The binder, a nanobody, covered a patch of strands and adjoining loops on a PqqD family protein from Actinomycetes. The strands presented aliphatic and aromatic side chains, interspersed with polar and acidic ones.

Target sequence: MSLLQLGNDAILDTTDGVGIILDTREGVYFQLNPTATLMVQTAMTCETEAEALRQLEQRIDASPEQLRAGLTKLIGQLTEHRLLARTDAAR

Starting binder sequence: EVQLVESGGGLVQPGRSLTLSCAASGFTVSELFMGWYRQAPGKQRELVAAIVDTRIFYADSVKGRFTISRDNAKNSIYLQMNSLRPEDTALYYCAASEEGSKDHYWGQGTQVTVSS

This is the structural model for those sequences.
């Protein structure tokens, strides 16, 4: 199970390195800047925050603290807009 | 002030094609999410196809059969529906929304009926 899972009706398109997340049921979309796009992609392939941060450090010139804060903020925003899969632990 | 007007629905036999049109006024179609939704009797409305910026999305059930397109000069979007099946029978709606908004502008809908 990955650190970040999109809801059943959400689609991520990362063409040209700029992410768009579309909630197909609600018809709501969000454009992600390049850093946020990379964070989403990384979190979707990693099982833990530690794994995700490790990979992000290789690709983004930022301190571990900055990366953790950014990742936490991104996940919070996606949760607020109901773009993530629901889990018992998360909700 | 925003208006979406669908057209092109009708009764057709399975395997045939239809083209739906949606003419927009009060906004520029290239600036917003534009999509086609459908609702069959007793079912929830579902997204069929969408275009936002340069990105195009399709429901799995219509991939390879339906094509969405945008004509900025006519401020319109289209849905080319090929190889129609009875399960495509529904009221088809054109919709538009702004980034991050759950509120959509909706057309009145155009009926597509696929029957022998």
């Amino acid at each position: 199970m990955s650190l970040l899972q999109l809801g059943n009706d959400a689609i991520l398109d990362t063409t040209d390195g700029v992410g768009i997340i579309l909630d197909t049921r609600e018809g709501v979309y969000f454009q992600l800047n390049p850093t946020a796009t990379l964070m989403v992609q990384t979190a979707m392939t990693c099982e833990t925050e530690a794994e995700a941060l490790r990979q992000l450090e290789q690709r983004i010139d930022a301190s571990p603290e900055q990366l953790r804060a950014g990742l936490t903020k991104l996940i919070g925003q996606l949760t607020e807009h109901r773009l993530l899969a629901r889990t018992d632990a998360a909700r | 002030e925003v208006q979406l007007v669908e057209s092109g629905g009708g009764l057709v036999q399975p395997g045939r094609s239809l083209t739906l049109s949606c003419a927009a006024s009060g906004f520029t179609v290239s600036e917003l999410f534009m999509g086609w939704y459908r609702q069959a009797p007793g079912k929830q409305r579902e997204l069929v196809a969408a275009i936002v910026d340069t990105r195009i999305f399709y429901a799995d059930s219509v991939k390879g059969r339906f094509t969405i397109s945008r004509d900025n000069a006519k401020n319109s979007i289209y849905l080319q529906m090929n190889s129609l099946r009875p399960e495509d029978t529904a009221l088809y709606y054109c919709a538009a929304s702004e980034e991050g908004s759950k509120d959509h502008y909706w057309g009145q809908g155009t009926q597509v009926t696929v029957s022998s």

Every verdict on binding here came from a prediction of the interface, with structures and outcomes alike computed rather than measured. Residues were numbered sequentially along each chain, not by an antibody scheme. Each mutant was made from, and compared with, the working design, meaning the best binder up to that point.

## Mutant 1: V52S

The binder's V52, in CDR2, rested against I20 and Y29 of the target. Serine in its place was predicted to be harmful, and the edit was dropped. The mutant could not be placed reliably on the target, so its contacts were unknown. A small polar side chain probably covered these hydrophobic neighbours less well.

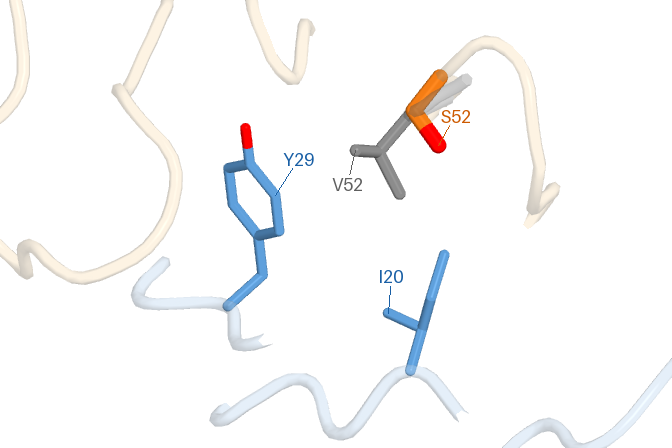
V52S overlaid on the earlier pose, with the old side chain in gray, the new one in orange and target residues I20 and Y29 in blue. In every panel, a dashed line is a polar contact in that particular model; the text goes by what most predictions agree on, which may be fewer bonds.

## Mutant 2: E99F and K102W

In CDR3, E99 lay along target Y29, F30 and Q31, hydrogen-bonding to the Q31 backbone and, through its own backbone, to Y29. K102 touched target V28, near the like-charged R82. Two aromatic replacements gave a predicted loss. No dependable pose emerged, and the cost could not be assigned to either edit.

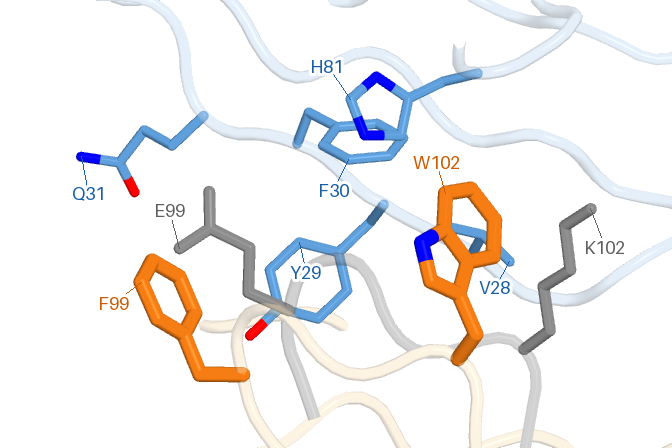
E99F and K102W overlaid on the earlier pose, beside target V28, Y29, F30, Q31 and H81.

## Mutant 3: E99P

Proline replaced the glutamate that ran along target Y29 to Q31. The edit was expected to hurt, and the modelled placement was uncertain. Proline lacks a backbone NH and restricts loop shape, either of which might have disturbed the fit against the target strand.

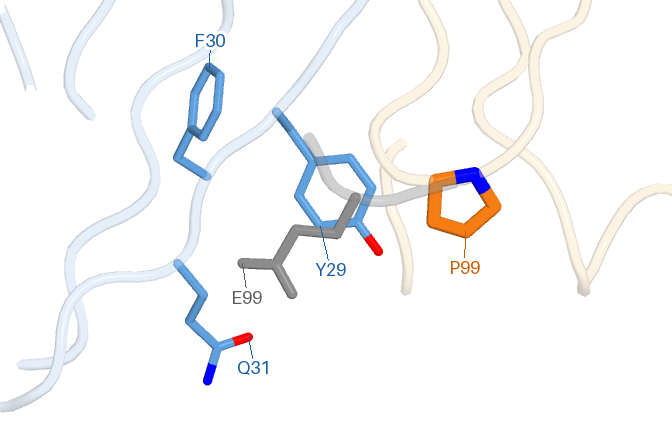
E99P with target Y29, F30 and Q31.

## Mutant 4: R55Y and K102L

R55, in CDR2, formed a salt bridge with target D13, hydrogen-bonded to the backbone of D13, T15 and V18, and leaned on I20. It was edited along with K102, the neighbour of target V28. The combination was predicted to be harmful. With no trustworthy pose and two simultaneous edits, the cause stayed open.

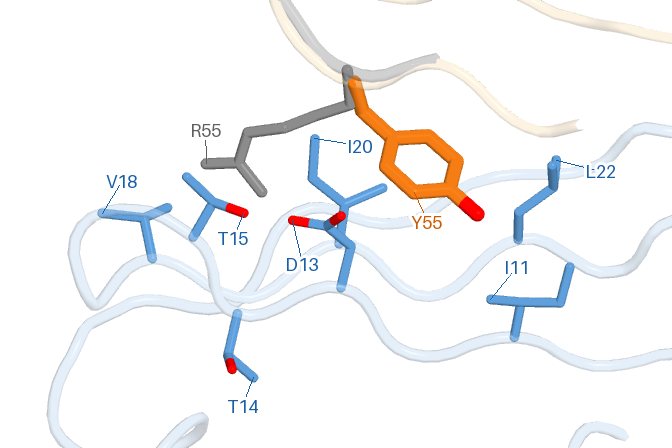
R55Y overlaid on the earlier pose, among target I11, D13, T15, V18, I20 and L22.

## Mutant 5: K102W and H104Y

Both edits fell in CDR3, where K102 met target V28 and H104 hydrogen-bonded to the backbone of target E26 and G27. The result was a predicted loss, without a settled binding geometry. The larger rings may have fitted poorly at this turn of the target, though neither was tested alone here.

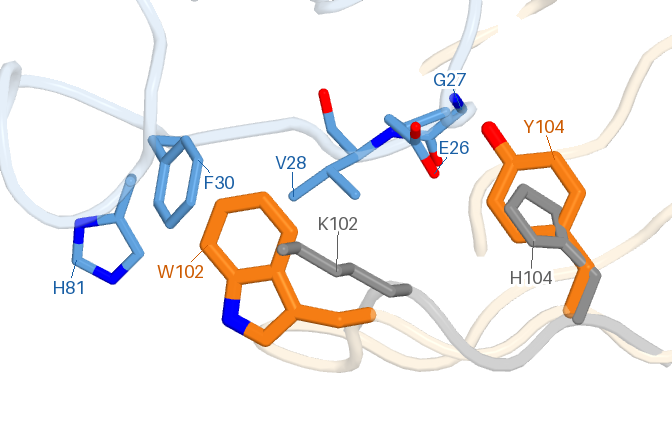
K102W and H104Y overlaid on the earlier pose, near target E26, G27, V28 and H81.

## Mutant 6: R55Q and F57Q

Glutamine replaced both R55, the salt-bridge partner of target D13, and F57, which covered target I11, D13 and L22. Together the edits were expected to hurt. New contacts could not be read with confidence, but giving up a charge pair and a hydrophobic ring at once was a plausible cost.

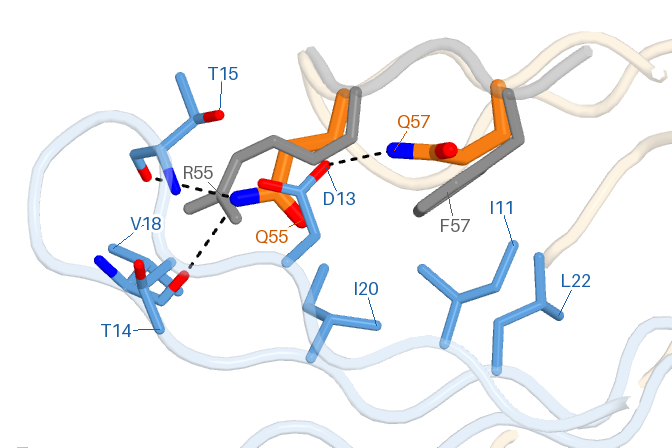
R55Q and F57Q facing target I11, D13, T15, I20 and L22.

## Mutant 7: R55F and E99T

This mutant changed two hydrogen-bonding residues, R55 beside target D13 and T15, and E99 beside target Y29 to Q31. A predicted loss followed. The complex was too uncertain to show whether one edit or both were responsible.

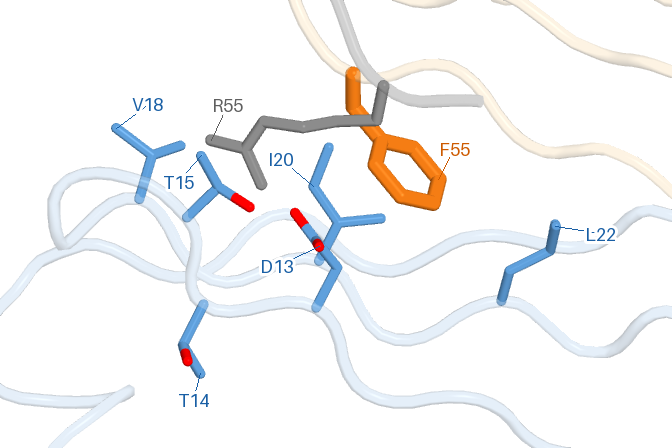
R55F with target D13, T15, V18, I20 and L22.

## Mutant 8: E99W

Tryptophan alone was tried in place of E99, which contacted target Y29, F30 and Q31. It was predicted to be harmful and yielded no reliable pose. Despite the aromatic neighbours, a bulky ring apparently could not substitute for glutamate and its hydrogen bond to the target backbone.

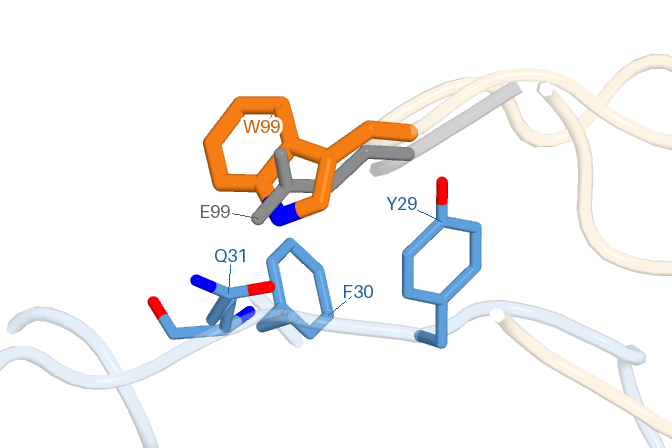
E99W overlaid on the earlier pose, against target Y29, F30 and Q31.

## Mutant 9: E99T

The threonine edit from mutant 7 was made by itself, shortening the side chain that reached target Q31. This too was expected to hurt, so the starting binder remained the working design. The pose was again unresolved, but threonine may have lacked the necessary reach. The loss in mutant 7 therefore could not be pinned on R55F.

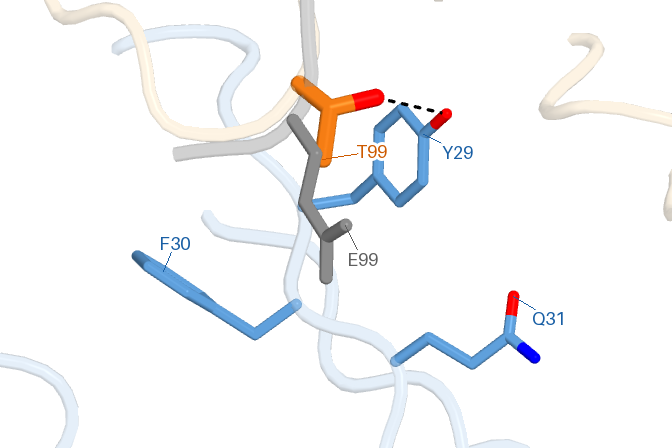
E99T next to target Y29, F30 and Q31.

## Mutant 10: R55L

Leucine replaced R55, removing the charged group that paired with target D13 and bonded to the backbone of D13, T15 and V18. The edit brought a predicted gain, and this mutant became the working design.

L55 nestled against target I11, D13, I20 and L22, and its backbone hydrogen-bonded to D13. Its neighbours joined in: binder D53 now touched target I20, while binder T54 hydrogen-bonded to target D13 and contacted T15. A compact nonpolar side chain probably suited the aliphatic cluster better than arginine had, while D13 still found polar partners.

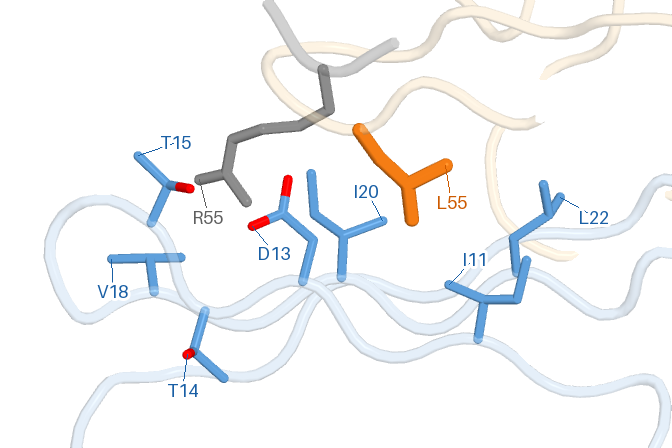
R55L among target I11, D13, T15, I20 and L22.

## Mutant 11: G100Y and K102H

The binder's G100 shared a backbone-to-backbone hydrogen bond with target Y29, and K102 sat against target V28. Editing both produced a large predicted loss, with no credible placement. Glycine may have allowed a close approach or backbone shape that tyrosine could not, although the share due to K102H was unknown.

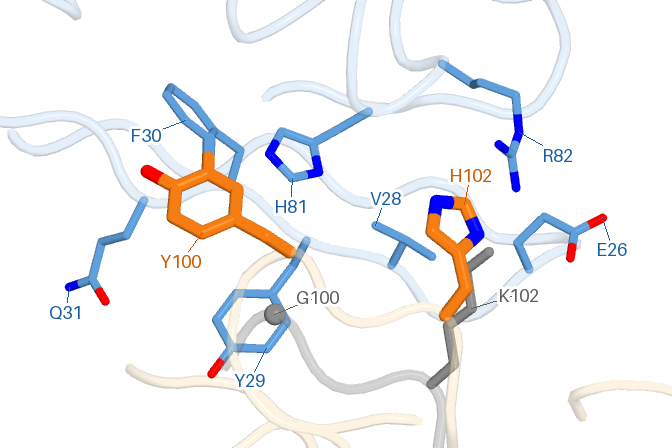
G100Y and K102H near target E26, V28, Y29, F30, H81 and R82.

## Mutant 12: E99D

Aspartate kept the charge of E99 but trimmed one methylene from the side chain lying along target Y29 to Q31. It was expected to hurt badly. Although no firm pose was available, the result suggested that negative charge was not enough and that glutamate's length mattered.

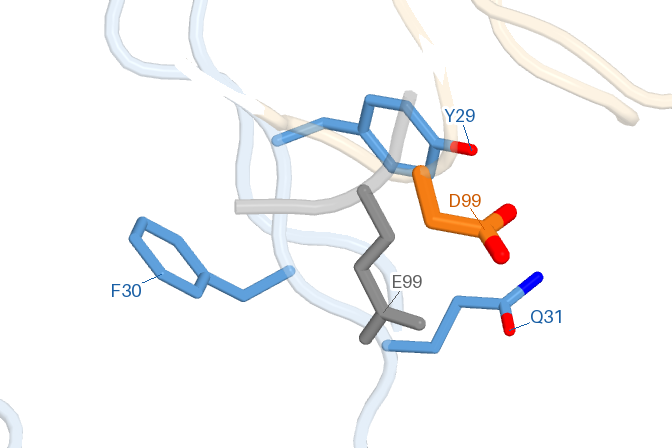
E99D overlaid on the earlier pose, beside target Y29, F30 and Q31.

## Mutant 13: E98R

This edit reversed the charge of E98, a CDR3 residue that only grazed target Y29. It was predicted to be harmless but no real help, and was not carried forward. R98 made similarly faint contact, so the position was probably too peripheral for its charge to matter.

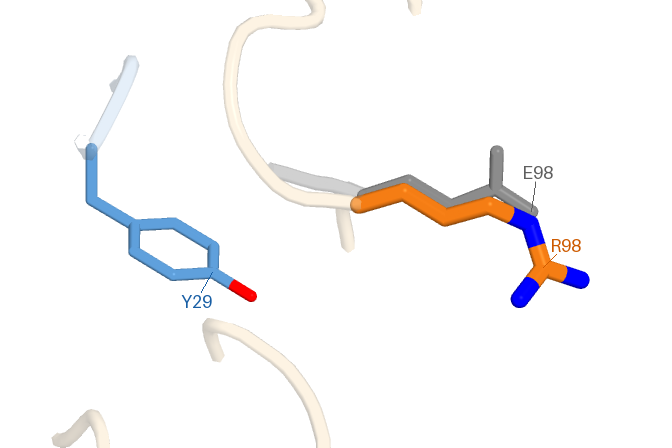
E98R with target Y29.

## Mutant 14: K102W

Previously tried only in pairs, K102W was now made alone at the contact with target V28. The edit was predicted to be harmful and was set aside. W102 spread across target E26, V28 and H81, and binder F33 picked up target G27, while binder H104 no longer packed against G27. The ring may have unsettled its own loop, but the contacts gave no clear explanation.

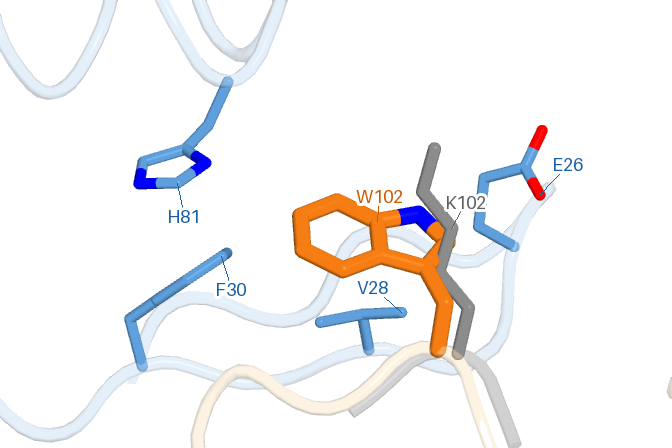
K102W beside target E26, V28, F30 and H81.

## Mutant 15: F33L and F57Y

Two binder phenylalanines were edited: F33 in CDR1, against target L22 and Y29, and F57, which now lay on target I11, L22 and T24. The pair was predicted to be helpful, and both edits joined R55L in the working design.

L33 and Y57 kept the same partners. Binder H104 regained a hydrogen bond to the target's E26 backbone, and the E99 backbone lost its bond to target Y29. Leucine may have fitted more comfortably, or the tyrosine hydroxyl may have suited the polar edge near T24, but neither edit could be credited alone.

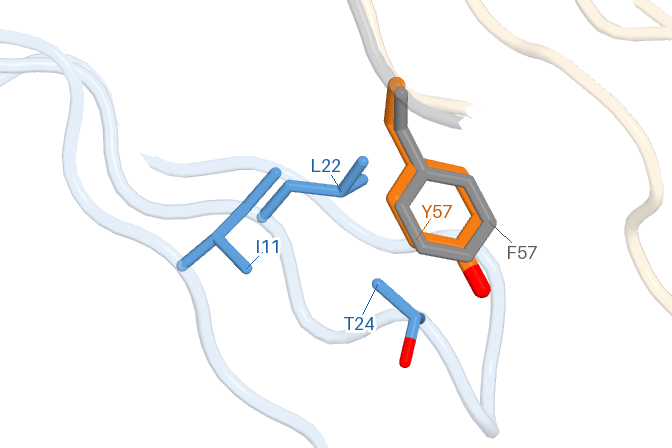
F57Y against target I11, L22 and T24.

## Mutant 16: L32Y and E99D

L32, in CDR1, only brushed target Y29, whereas E99 contacted Y29, F30 and Q31. The two edits amounted to a predicted loss and were discarded. Y32 stayed marginal. D99 bonded to Y29 and Q31 but no longer reached F30. Elsewhere, binder L33 added target V28, and H104 lost its bond to target E26. Given mutant 12, the shortened acid was the likelier cause.

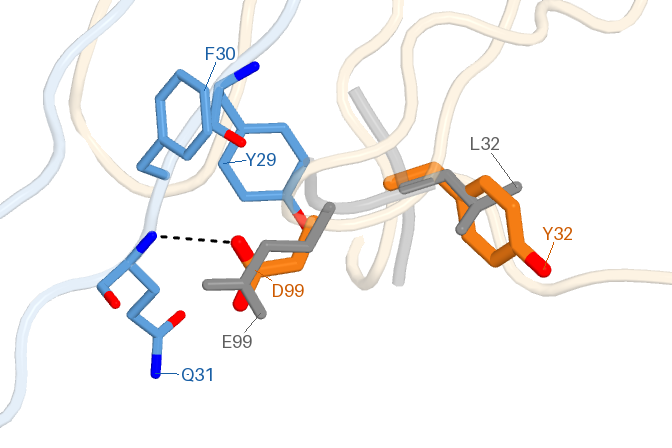
L32Y and E99D with target Y29, F30 and Q31.

## Mutant 17: L55R and E99P

Arginine returned in place of L55, which sat among target I11, D13, I20 and L22, and proline replaced E99 along target Y29 to Q31. The predicted loss was large, and the working design stood.

R55 recovered its salt bridge and its bonds to the target backbone, but P99 touched only Y29. Binder L33 also lost target L22, D53 lost I20, and T54 lost its bond to D13. Earlier single edits suggested that both changes contributed.

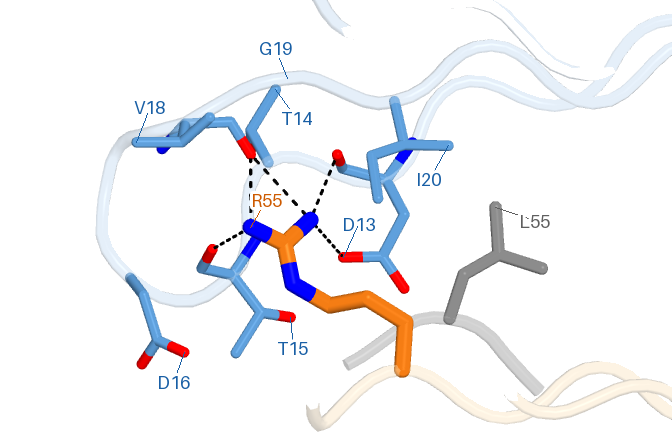
L55R near target D13, T15, D16, V18 and I20.

## The resulting design

The best design overall was mutant 15, carrying F33L, R55L and F57Y. It showed a large predicted gain over the start, with an interface modelled at moderate confidence.

Final binder sequence: EVQLVESGGGLVQPGRSLTLSCAASGFTVSELLMGWYRQAPGKQRELVAAIVDTLIYYADSVKGRFTISRDNAKNSIYLQMNSLRPEDTALYYCAASEEGSKDHYWGQGTQVTVSS

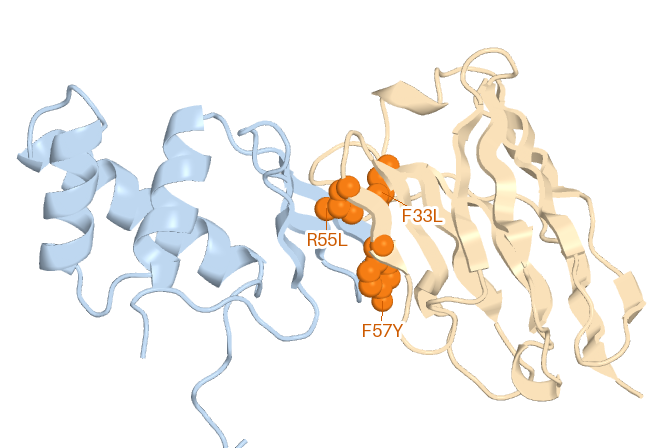
The whole final complex, with the target in pale blue, the binder in pale orange and the side chains changed by F33L, R55L and F57Y as orange spheres.

## What this target wanted

The predictions favored nonpolar cover for the target's I11, I20, L22 and Y29. On the binder, that meant leucine at 55, valine at 52, and the pairing of leucine at 33 with tyrosine at 57, while framework L47 rested on target T24. Target D13 did not need a salt bridge, taking hydrogen bonds from binder T54 and the L55 backbone instead.

Along target E26 to Q31, the predictions favored keeping the original CDR3, where S97, E99, G100 and H104 hydrogen-bonded to the target backbone and K102 lay against V28. Glutamate at 99 was the clearest preference, whereas position 98 tolerated a charge reversal.

The edits to avoid, by prediction, were serine at 52, tryptophan at 102, and shorter, aromatic or proline replacements at 99. Tyrosine at 100 or 104 also looked unfavorable, though only in paired edits.